The surface this nanobody covers on its target, a PAS fold protein from Alphaproteobacteria, centres on a helix near the N-terminus and the loop that follows it. A second helix and a strand border the site.

Target sequence: MSLSDLMETLQALPSEAPVVFLTDEGEIGAGYHVTELKLSHVTSIDCGTRIANWSEAALQLLDGANGRHMTVGKLSAILGQSMSRVSGLATVPLKAEFAHGNEGMQLYGIDTPELTGAKVIVRLTQLRAQCKPALEMPANQNLSSCCGVSPQSQCCG

Starting nanobody: EVQLVESGGGLVQPGGSLTLSCAASGFTFSDYIMAWYRQAPGKKRELVAGVNKNGYTVYMDSVKGRFTISRDNAKNSVYLQMNSLRAEDTAVYYCAAKFYNPNFELRMYWGQGTLVTVSS

Folding the sequences together gives this model.
């Protein structure tokens, strides 16, 4: 999901509806706010010693304690203004950054917003470390472990 | 001149089906979010279903699984297939075209509405 995909989905929803973010640990507190939208250019080397380059975006959320949930309309305005000011932000993969109680910050995937009753629910799915070479192996190979460094530059090898 | 013309409303028994149609003119249809709203007597107008430019659909809870919105950009038309109709679905149904301007302010065009009555 990109920022432009999120925006276009929100725009189909009622603009006055409150936006409620959920993690596996519960709701992000009312009065939350968007602190930053980031565009990052990433170079990585994986456990199979392959180099990758990509760009990605992050939506950073600060946990709330009191107040009202942001509306679809207000969130859409914040996202739209950010896309208009930061070239390339709109089309790259989007993640969320957040921690309950604002202690430690974790990465989340952002699910498609859903209208449930009078609220728009956005689920955040905590991201996990992955061994990219193990994910690219055919299904008939052993994927039970990602081993340490191999002289042949294979993950688990 | 923007026009949205609804058709397909009428009287139907509970459990029955209807298809609403909305023919649009006077704007670039493929650029707009299309939606169906309804207003029952004494209630506020509420979103029933919407479909954006990319085909993403949204539904209010009470109609999920029973109603299907679709759009045909070649015919400048949006449809609402209503199945398993209930008395609570009785309302005037409005076609709407919505977009956000460059300042991200919502703009709406409305049809005149078509009455759907569900009664035994």
């Amino acid at each position: 999901m990109s920022l432009s995909d999120l925006m276009e989905t929100l725009q189909a929803l009622p603009s006055e509806a409150p936006v409620v973010f959920l993690t596996d640990e519960g709701e992000i507190g009312a009065g939350y706010h968007v602190t930053e939208l980031k565009l990052s250019h990433v170079t990585s080397i994986d456990c199979g010693t392959r180099i990758a380059n990509w760009s990605e975006a992050a939506l950073q959320l600060l946990d709330g304690a009191n107040g009202r949930h942001m509306t679809v309309g207000k969130l859409s305005a914040i996202l739209g203004q950010s896309m208009s000011r930061v070239s390339g932000l709109a089309t790259v993969p989007l993640k969320a950054e957040f921690a309950h109680g604002n202690e430690g910050m974790q990465l989340y995937g952002i699910d498609t917003p859903e209208l449930t009753g009078a609220k728009v629910i956005v689920r955040l799915t905590q991201l996990r470390a992955q061994c990219k070479p193990a994910l690219e192996m055919p299904a008939n190979q052993n994927l039970s472990s990602c081993c340490g460094v191999s002289p042949q530059s294979q993950c688990c090898g | 001149e923007v026009q949205l013309v609804e058709s397909g409303g009428g009287l139907v028994q509970p459990g029955g089906s209807l298809t609403l149609s909305c023919a649009a003119s006077g704007f670039t249809f493929s650029d707009y979010i299309m939606a169906w709203y309804r207003q029952a007597p004494g209630k506020k107008r509420e979103l029933v279903a919407g479909v954006n430019k990319n085909g993403y659909t949204v539904y209010m809870d009470s109609v999920k699984g029973r109603f299907t919105i679709s759009r045909d950009n070649a015919k400048n038309s949006v449809y609402l297939q209503m199945n398993s109709l209930r008395a609570e679905d009785t309302a005037v149904y409005y076609c709407a075209a919505k977009f956000y301007n460059p300042n991200f302010e919502l703009r709406m065009y409305w049809g005149q509405g078509t009455l759907v009555t569900v009664s035994s």

All structures and binding outcomes here are computed predictions, not measurements. Numbering is sequential along each chain, not by an antibody scheme.

Initially, the binder's Asn52 and Asn54, in CDR2, hydrogen-bond to target Glu8. Binder Ile33 in CDR1 and Lys98 and Tyr100 in CDR3 gather around target Gln11, while framework residues reach the loop and strand. Each variant makes substitutions in the baseline, the best binder so far.

What happens with N54Y+L106Q, in CDR2 and CDR3?

Prediction: The pair is expected to reduce affinity sharply. In the baseline, Asn54 hydrogen-bonds to target Glu8, while Leu106 only grazes target Ser15. A bulky ring may disrupt that bond, but the variant has no reliable pose, and neither substitution can be blamed alone.

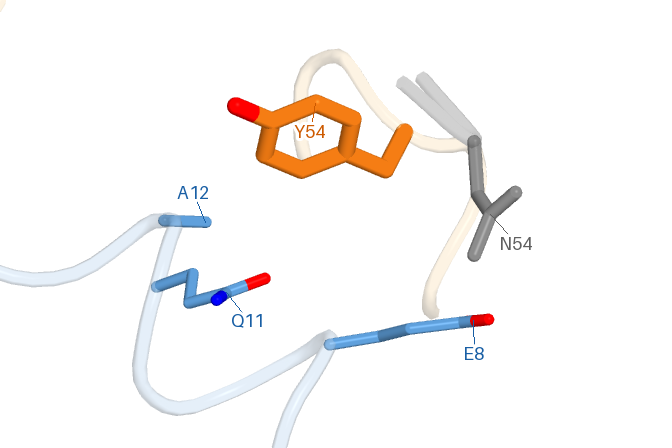
N54Y is shown near target Glu8, Gln11 and Ala12, with the old side chain gray, the new one orange and target residues blue. In every panel, a dashed line is a polar contact in that particular model; the text goes by what most predictions agree on, which may be fewer bonds.

How does Y100R+F104Y, within CDR3, fare?

Prediction: This variant is predicted to bind far worse. Binder Tyr100 rests against target Gln11, and binder Phe104 against target Met7 and Gly80. Added charge and polarity could upset this packing, though the new side chains cannot be placed with confidence.

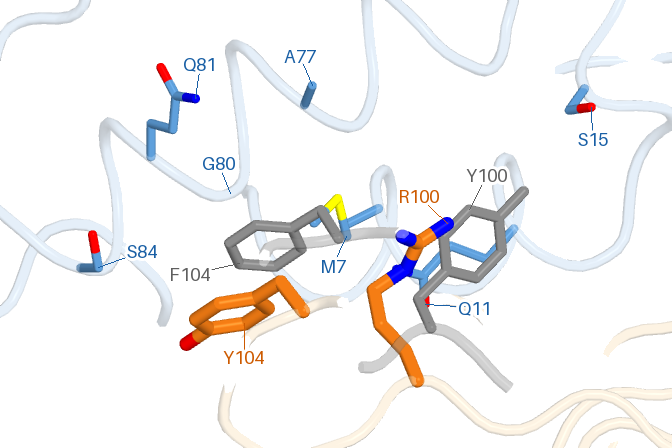
Y100R+F104Y is overlaid on the baseline pose near target Met7, Gln11 and Gly80.

What does Y59D+Y100H, in CDR2 and CDR3, do?

Prediction: It is predicted to weaken binding greatly, and no dependable complex emerges. Aspartate introduces charge where binder Tyr59 skims target Leu115. Histidine offers target Gln11 a smaller, more polar ring, which may replace tyrosine poorly.

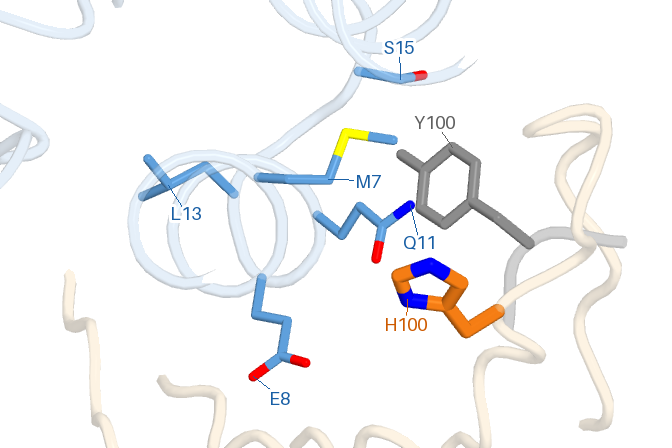
Y100H is overlaid on the baseline pose near target Gln11, Leu13 and Ser15.

And Y59F+Y100L, at the same positions?

Prediction: Affinity is again expected to fall steeply, with the pose unresolved. Binder position 59 loses only a hydroxyl, so suspicion falls on the loss of the ring beside target Gln11, although the pair does not isolate it.

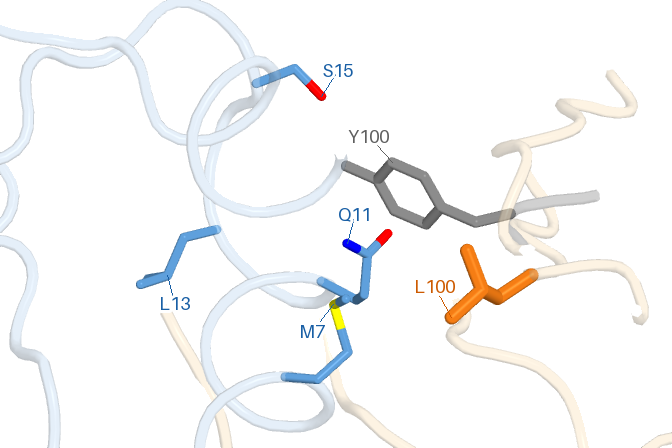
Y100L is shown with target Met7, Gln11, Leu13 and Ser15.

What follows from Y56I alone, in CDR2?

Prediction: This substitution is predicted to diminish binding severely. Binder Tyr56 only brushes target Asp5 and Thr9, and the variant has no trustworthy pose, so the contacts do not explain so large a loss.

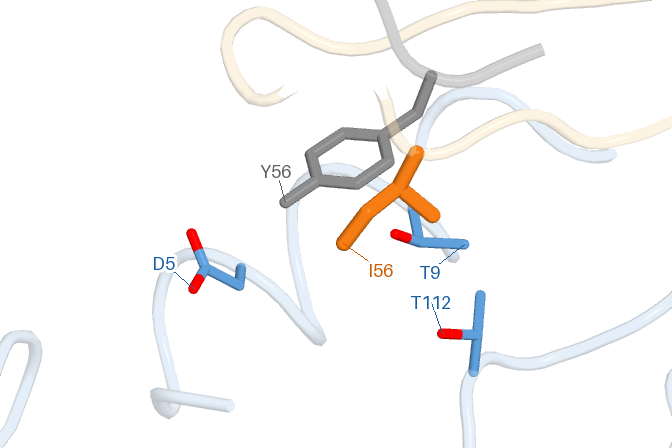
Y56I is shown with target Asp5, Thr9 and Thr112.

How does K98V+Y100K, in CDR3, compare?

Prediction: Much worse binding is predicted, with no settled pose. Binder Lys98 hydrogen-bonds to the backbone of target Gln11, which a valine side chain cannot do. Losing that bond, the tyrosine's packing, or both could be responsible.

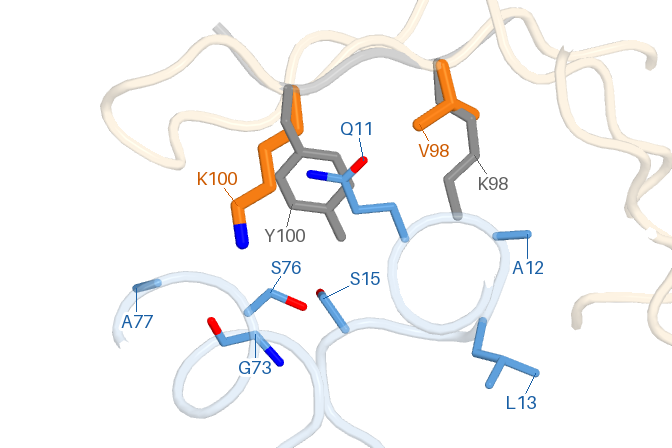
K98V+Y100K is overlaid on the baseline pose near target Gln11, Ala12 and Leu13.

What about Y100I by itself?

Prediction: It is expected to reduce affinity drastically. The variant cannot be positioned reliably, but this time the loss traces to one substitution. A flat aromatic face probably suits the amide of target Gln11 better than a branched aliphatic group does.

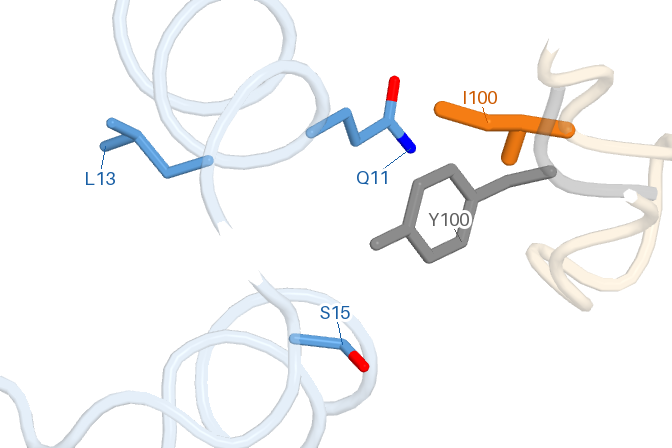
Y100I is overlaid on the baseline pose near target Gln11, Leu13 and Ser15.

Where does Y56R+F104D, in CDR2 and CDR3, lead?

Prediction: The variant is predicted to bind far worse, and its placement is uncertain. Arginine might complement nearby target Asp5, but aspartate puts a charge where phenylalanine meets target Met7 and Gly80, a plausible penalty.

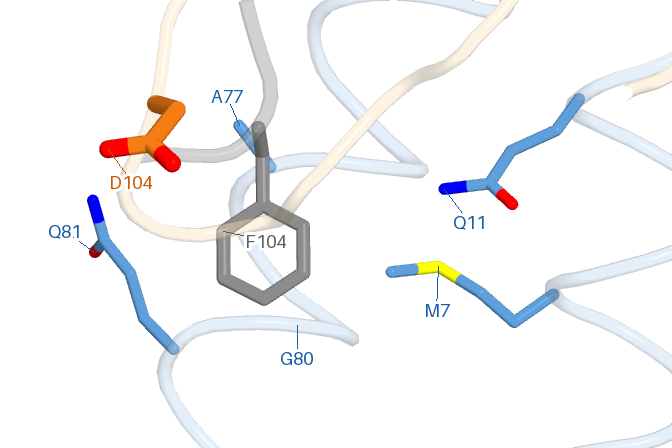
F104D is overlaid on the baseline pose near target Met7, Ala77 and Gly80.

What happens with N52S+F104N, in the same loops?

Prediction: The pair is predicted to strengthen binding and becomes the baseline. Binder Ser52 packs against target Glu8, whose backbone the asparagine bonded, and binder Asn104 meets target Ala77 instead of Met7 and Gly80. Binder Asn54 gains packing with target Glu8, and binder Tyr56 packs and hydrogen-bonds with target Asp5, although framework Lys64 loses its bond to the backbone of target Leu115. The smaller serine may let CDR2 settle against the helix.

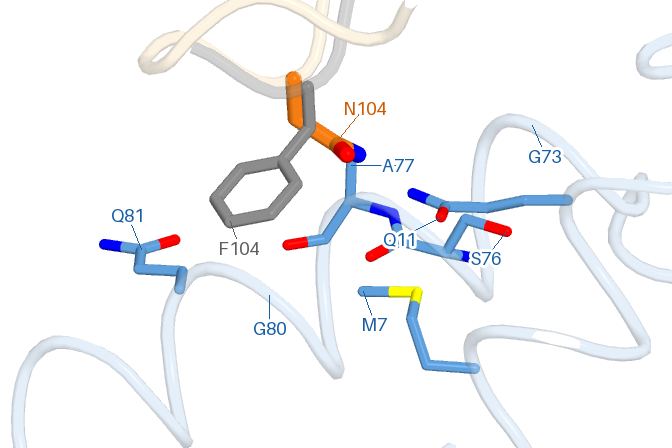
F104N is shown with target Met7, Ala77, Gly80 and Gln81.

How does Y56L fare on this baseline?

Prediction: It is expected to enhance affinity and is carried forward. Binder Leu56 gives up the tyrosine's contacts with target Asp5, keeps its packing against target Glu8 and adds target Thr9. Fitting against the carbon portions of these polar residues may outweigh an exposed hydrogen bond.

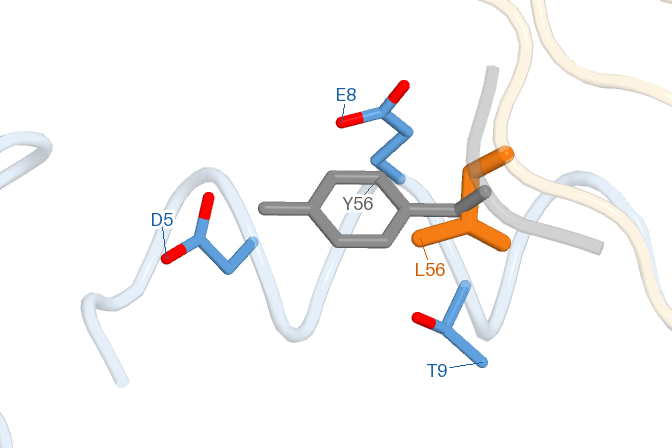
Y56L is shown with target Asp5, Glu8 and Thr9.

What does Y59M+Y100N do?

Prediction: It is predicted to diminish binding greatly. Binder Met59 still just grazes target Leu115, and binder Asn100 touches target Gln11 and adds a backbone hydrogen bond. Binder Leu56 shifts from target Thr9 to Asp5. The extra bond apparently cannot offset the lost ring or the shifted packing.

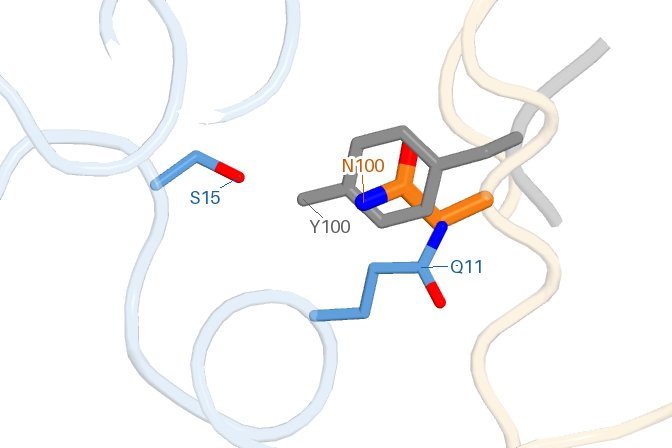
Y100N is shown with target Gln11 and Ser15.

What follows from N54G, in CDR2?

Prediction: Binding is predicted to stay about the same, so the baseline keeps Asn54. Glycine gives up the hydrogen bond and nearly all contact with target Glu8. That bond may be worth little because water can replace it.

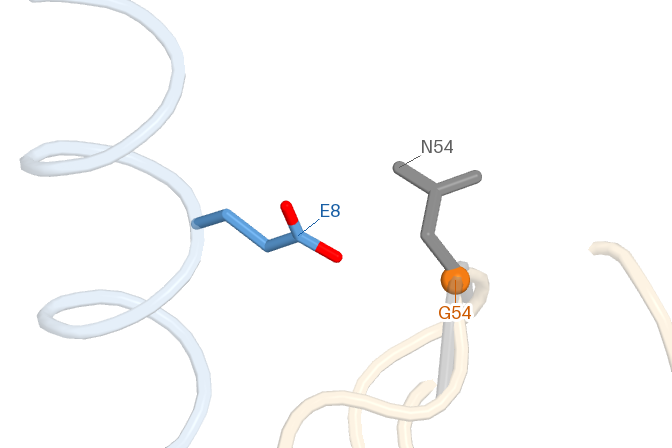
N54G is shown with target Glu8.

How does N54H+Y100T compare?

Prediction: A large drop in affinity is expected. Binder His54 preserves both bonding and packing with target Glu8, whereas binder Thr100 trades packing against target Gln11 for a hydrogen bond. The missing aromatic surface is the likelier cause.

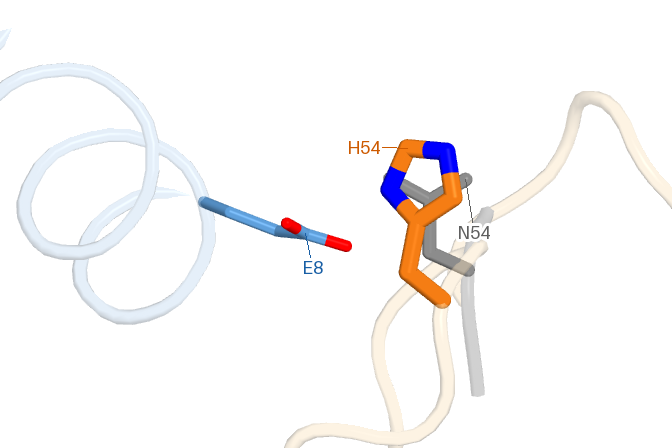
N54H is shown with target Glu8.

What about I33L, in CDR1?

Prediction: This substitution is predicted to weaken binding sharply. Leucine meets target Gln11 and Ala12, as isoleucine does. Elsewhere, binder Leu56 loses its packing with target Glu8, and binder Asp61 gains a backbone bond with target Leu115. Altered branching may shift how the nanobody sits, but the contacts hardly explain the size of the loss.

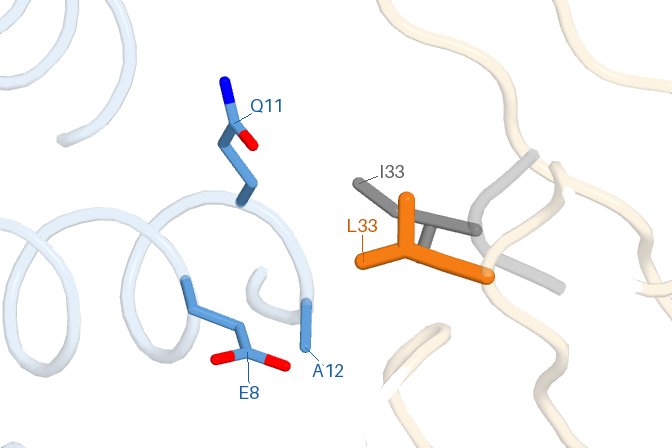
I33L is shown with target Glu8, Gln11 and Ala12.

Where does S52K+Y100F lead?

Prediction: The variant is predicted to bind much worse and lacks a credible pose. In the current baseline, Ser52 both packs and hydrogen-bonds with target Glu8. Lysine may be too long for that space despite its complementary charge, and removing the tyrosine hydroxyl could also contribute.

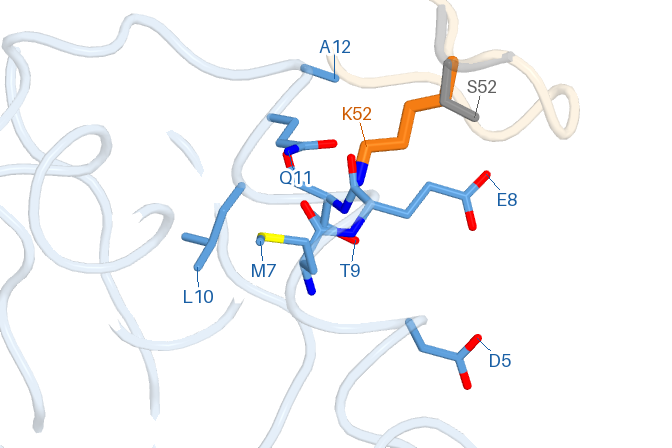
S52K is overlaid on the baseline pose near target Glu8, Thr9 and Ala12.

What happens with L56I+N104F?

Prediction: The pair is predicted to boost binding and is kept. Binder Ile56 holds the leucine's contacts with target Glu8 and Thr9, while the restored Phe104 extends beyond target Ala77 to Gly80 and Gln81. Binder Asn54 adds a backbone hydrogen bond to target Glu8. The ring's broader coverage may explain the gain, though the substitutions are not separated.

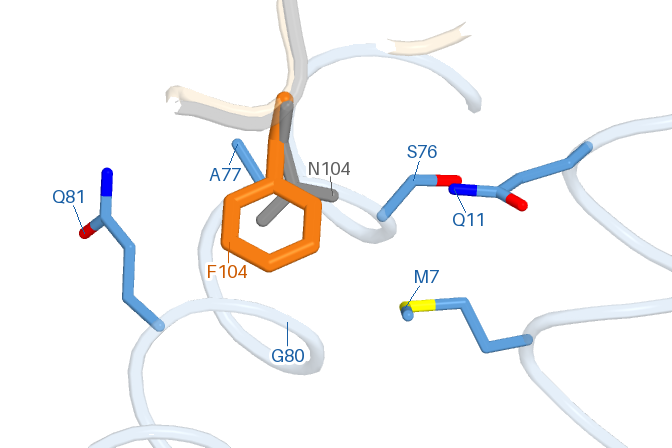
N104F is shown with target Ala77, Gly80 and Gln81.

This variant is the best overall. It amounts to N52S+Y56I, has a confidently modelled interface and is predicted to bind far better than the start. Y56I alone is predicted to be very damaging, so Ser52 makes the difference between those two variants, perhaps by changing how CDR2 sits.

Final nanobody: EVQLVESGGGLVQPGGSLTLSCAASGFTFSDYIMAWYRQAPGKKRELVAGVSKNGITVYMDSVKGRFTISRDNAKNSVYLQMNSLRAEDTAVYYCAAKFYNPNFELRMYWGQGTLVTVSS

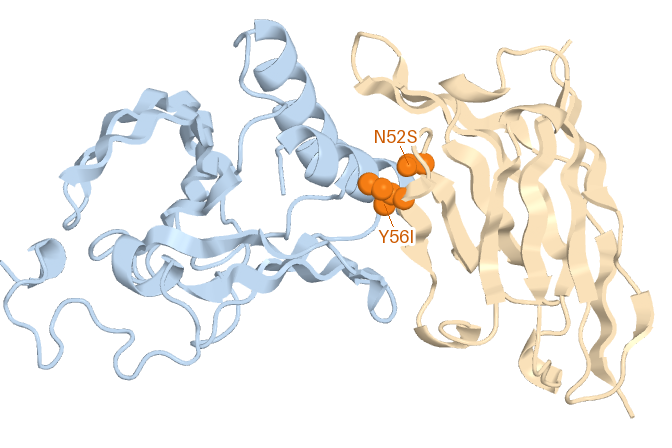
The final complex shows the target in pale blue and the binder in pale orange, with the N52S+Y56I side chains as orange spheres.

For this target, the predictions favor a close fit along the N-terminal helix. Beside target Glu8 and Thr9, they favor a small serine at binder position 52 and, with it in place, isoleucine or leucine at 56. Binder position 54 tolerates glycine. Around target Gln11, they favor the binder's β-branched Ile33 and aromatic Tyr100, with Lys98 bonding to the target backbone.

In the best model, binder Phe104 covers the second helix, while the binder's hydrophobic Leu47 and Val58 and polar Asp61, none of them varied, meet the helix end, loop and strand. The predictions argue against replacing binder Tyr100, using leucine at 33, or pairing Ile56 with Asn52. More tentatively, since the evidence comes from paired substitutions, they disfavor a long side chain at 52, valine at 98 and a negative charge at 104.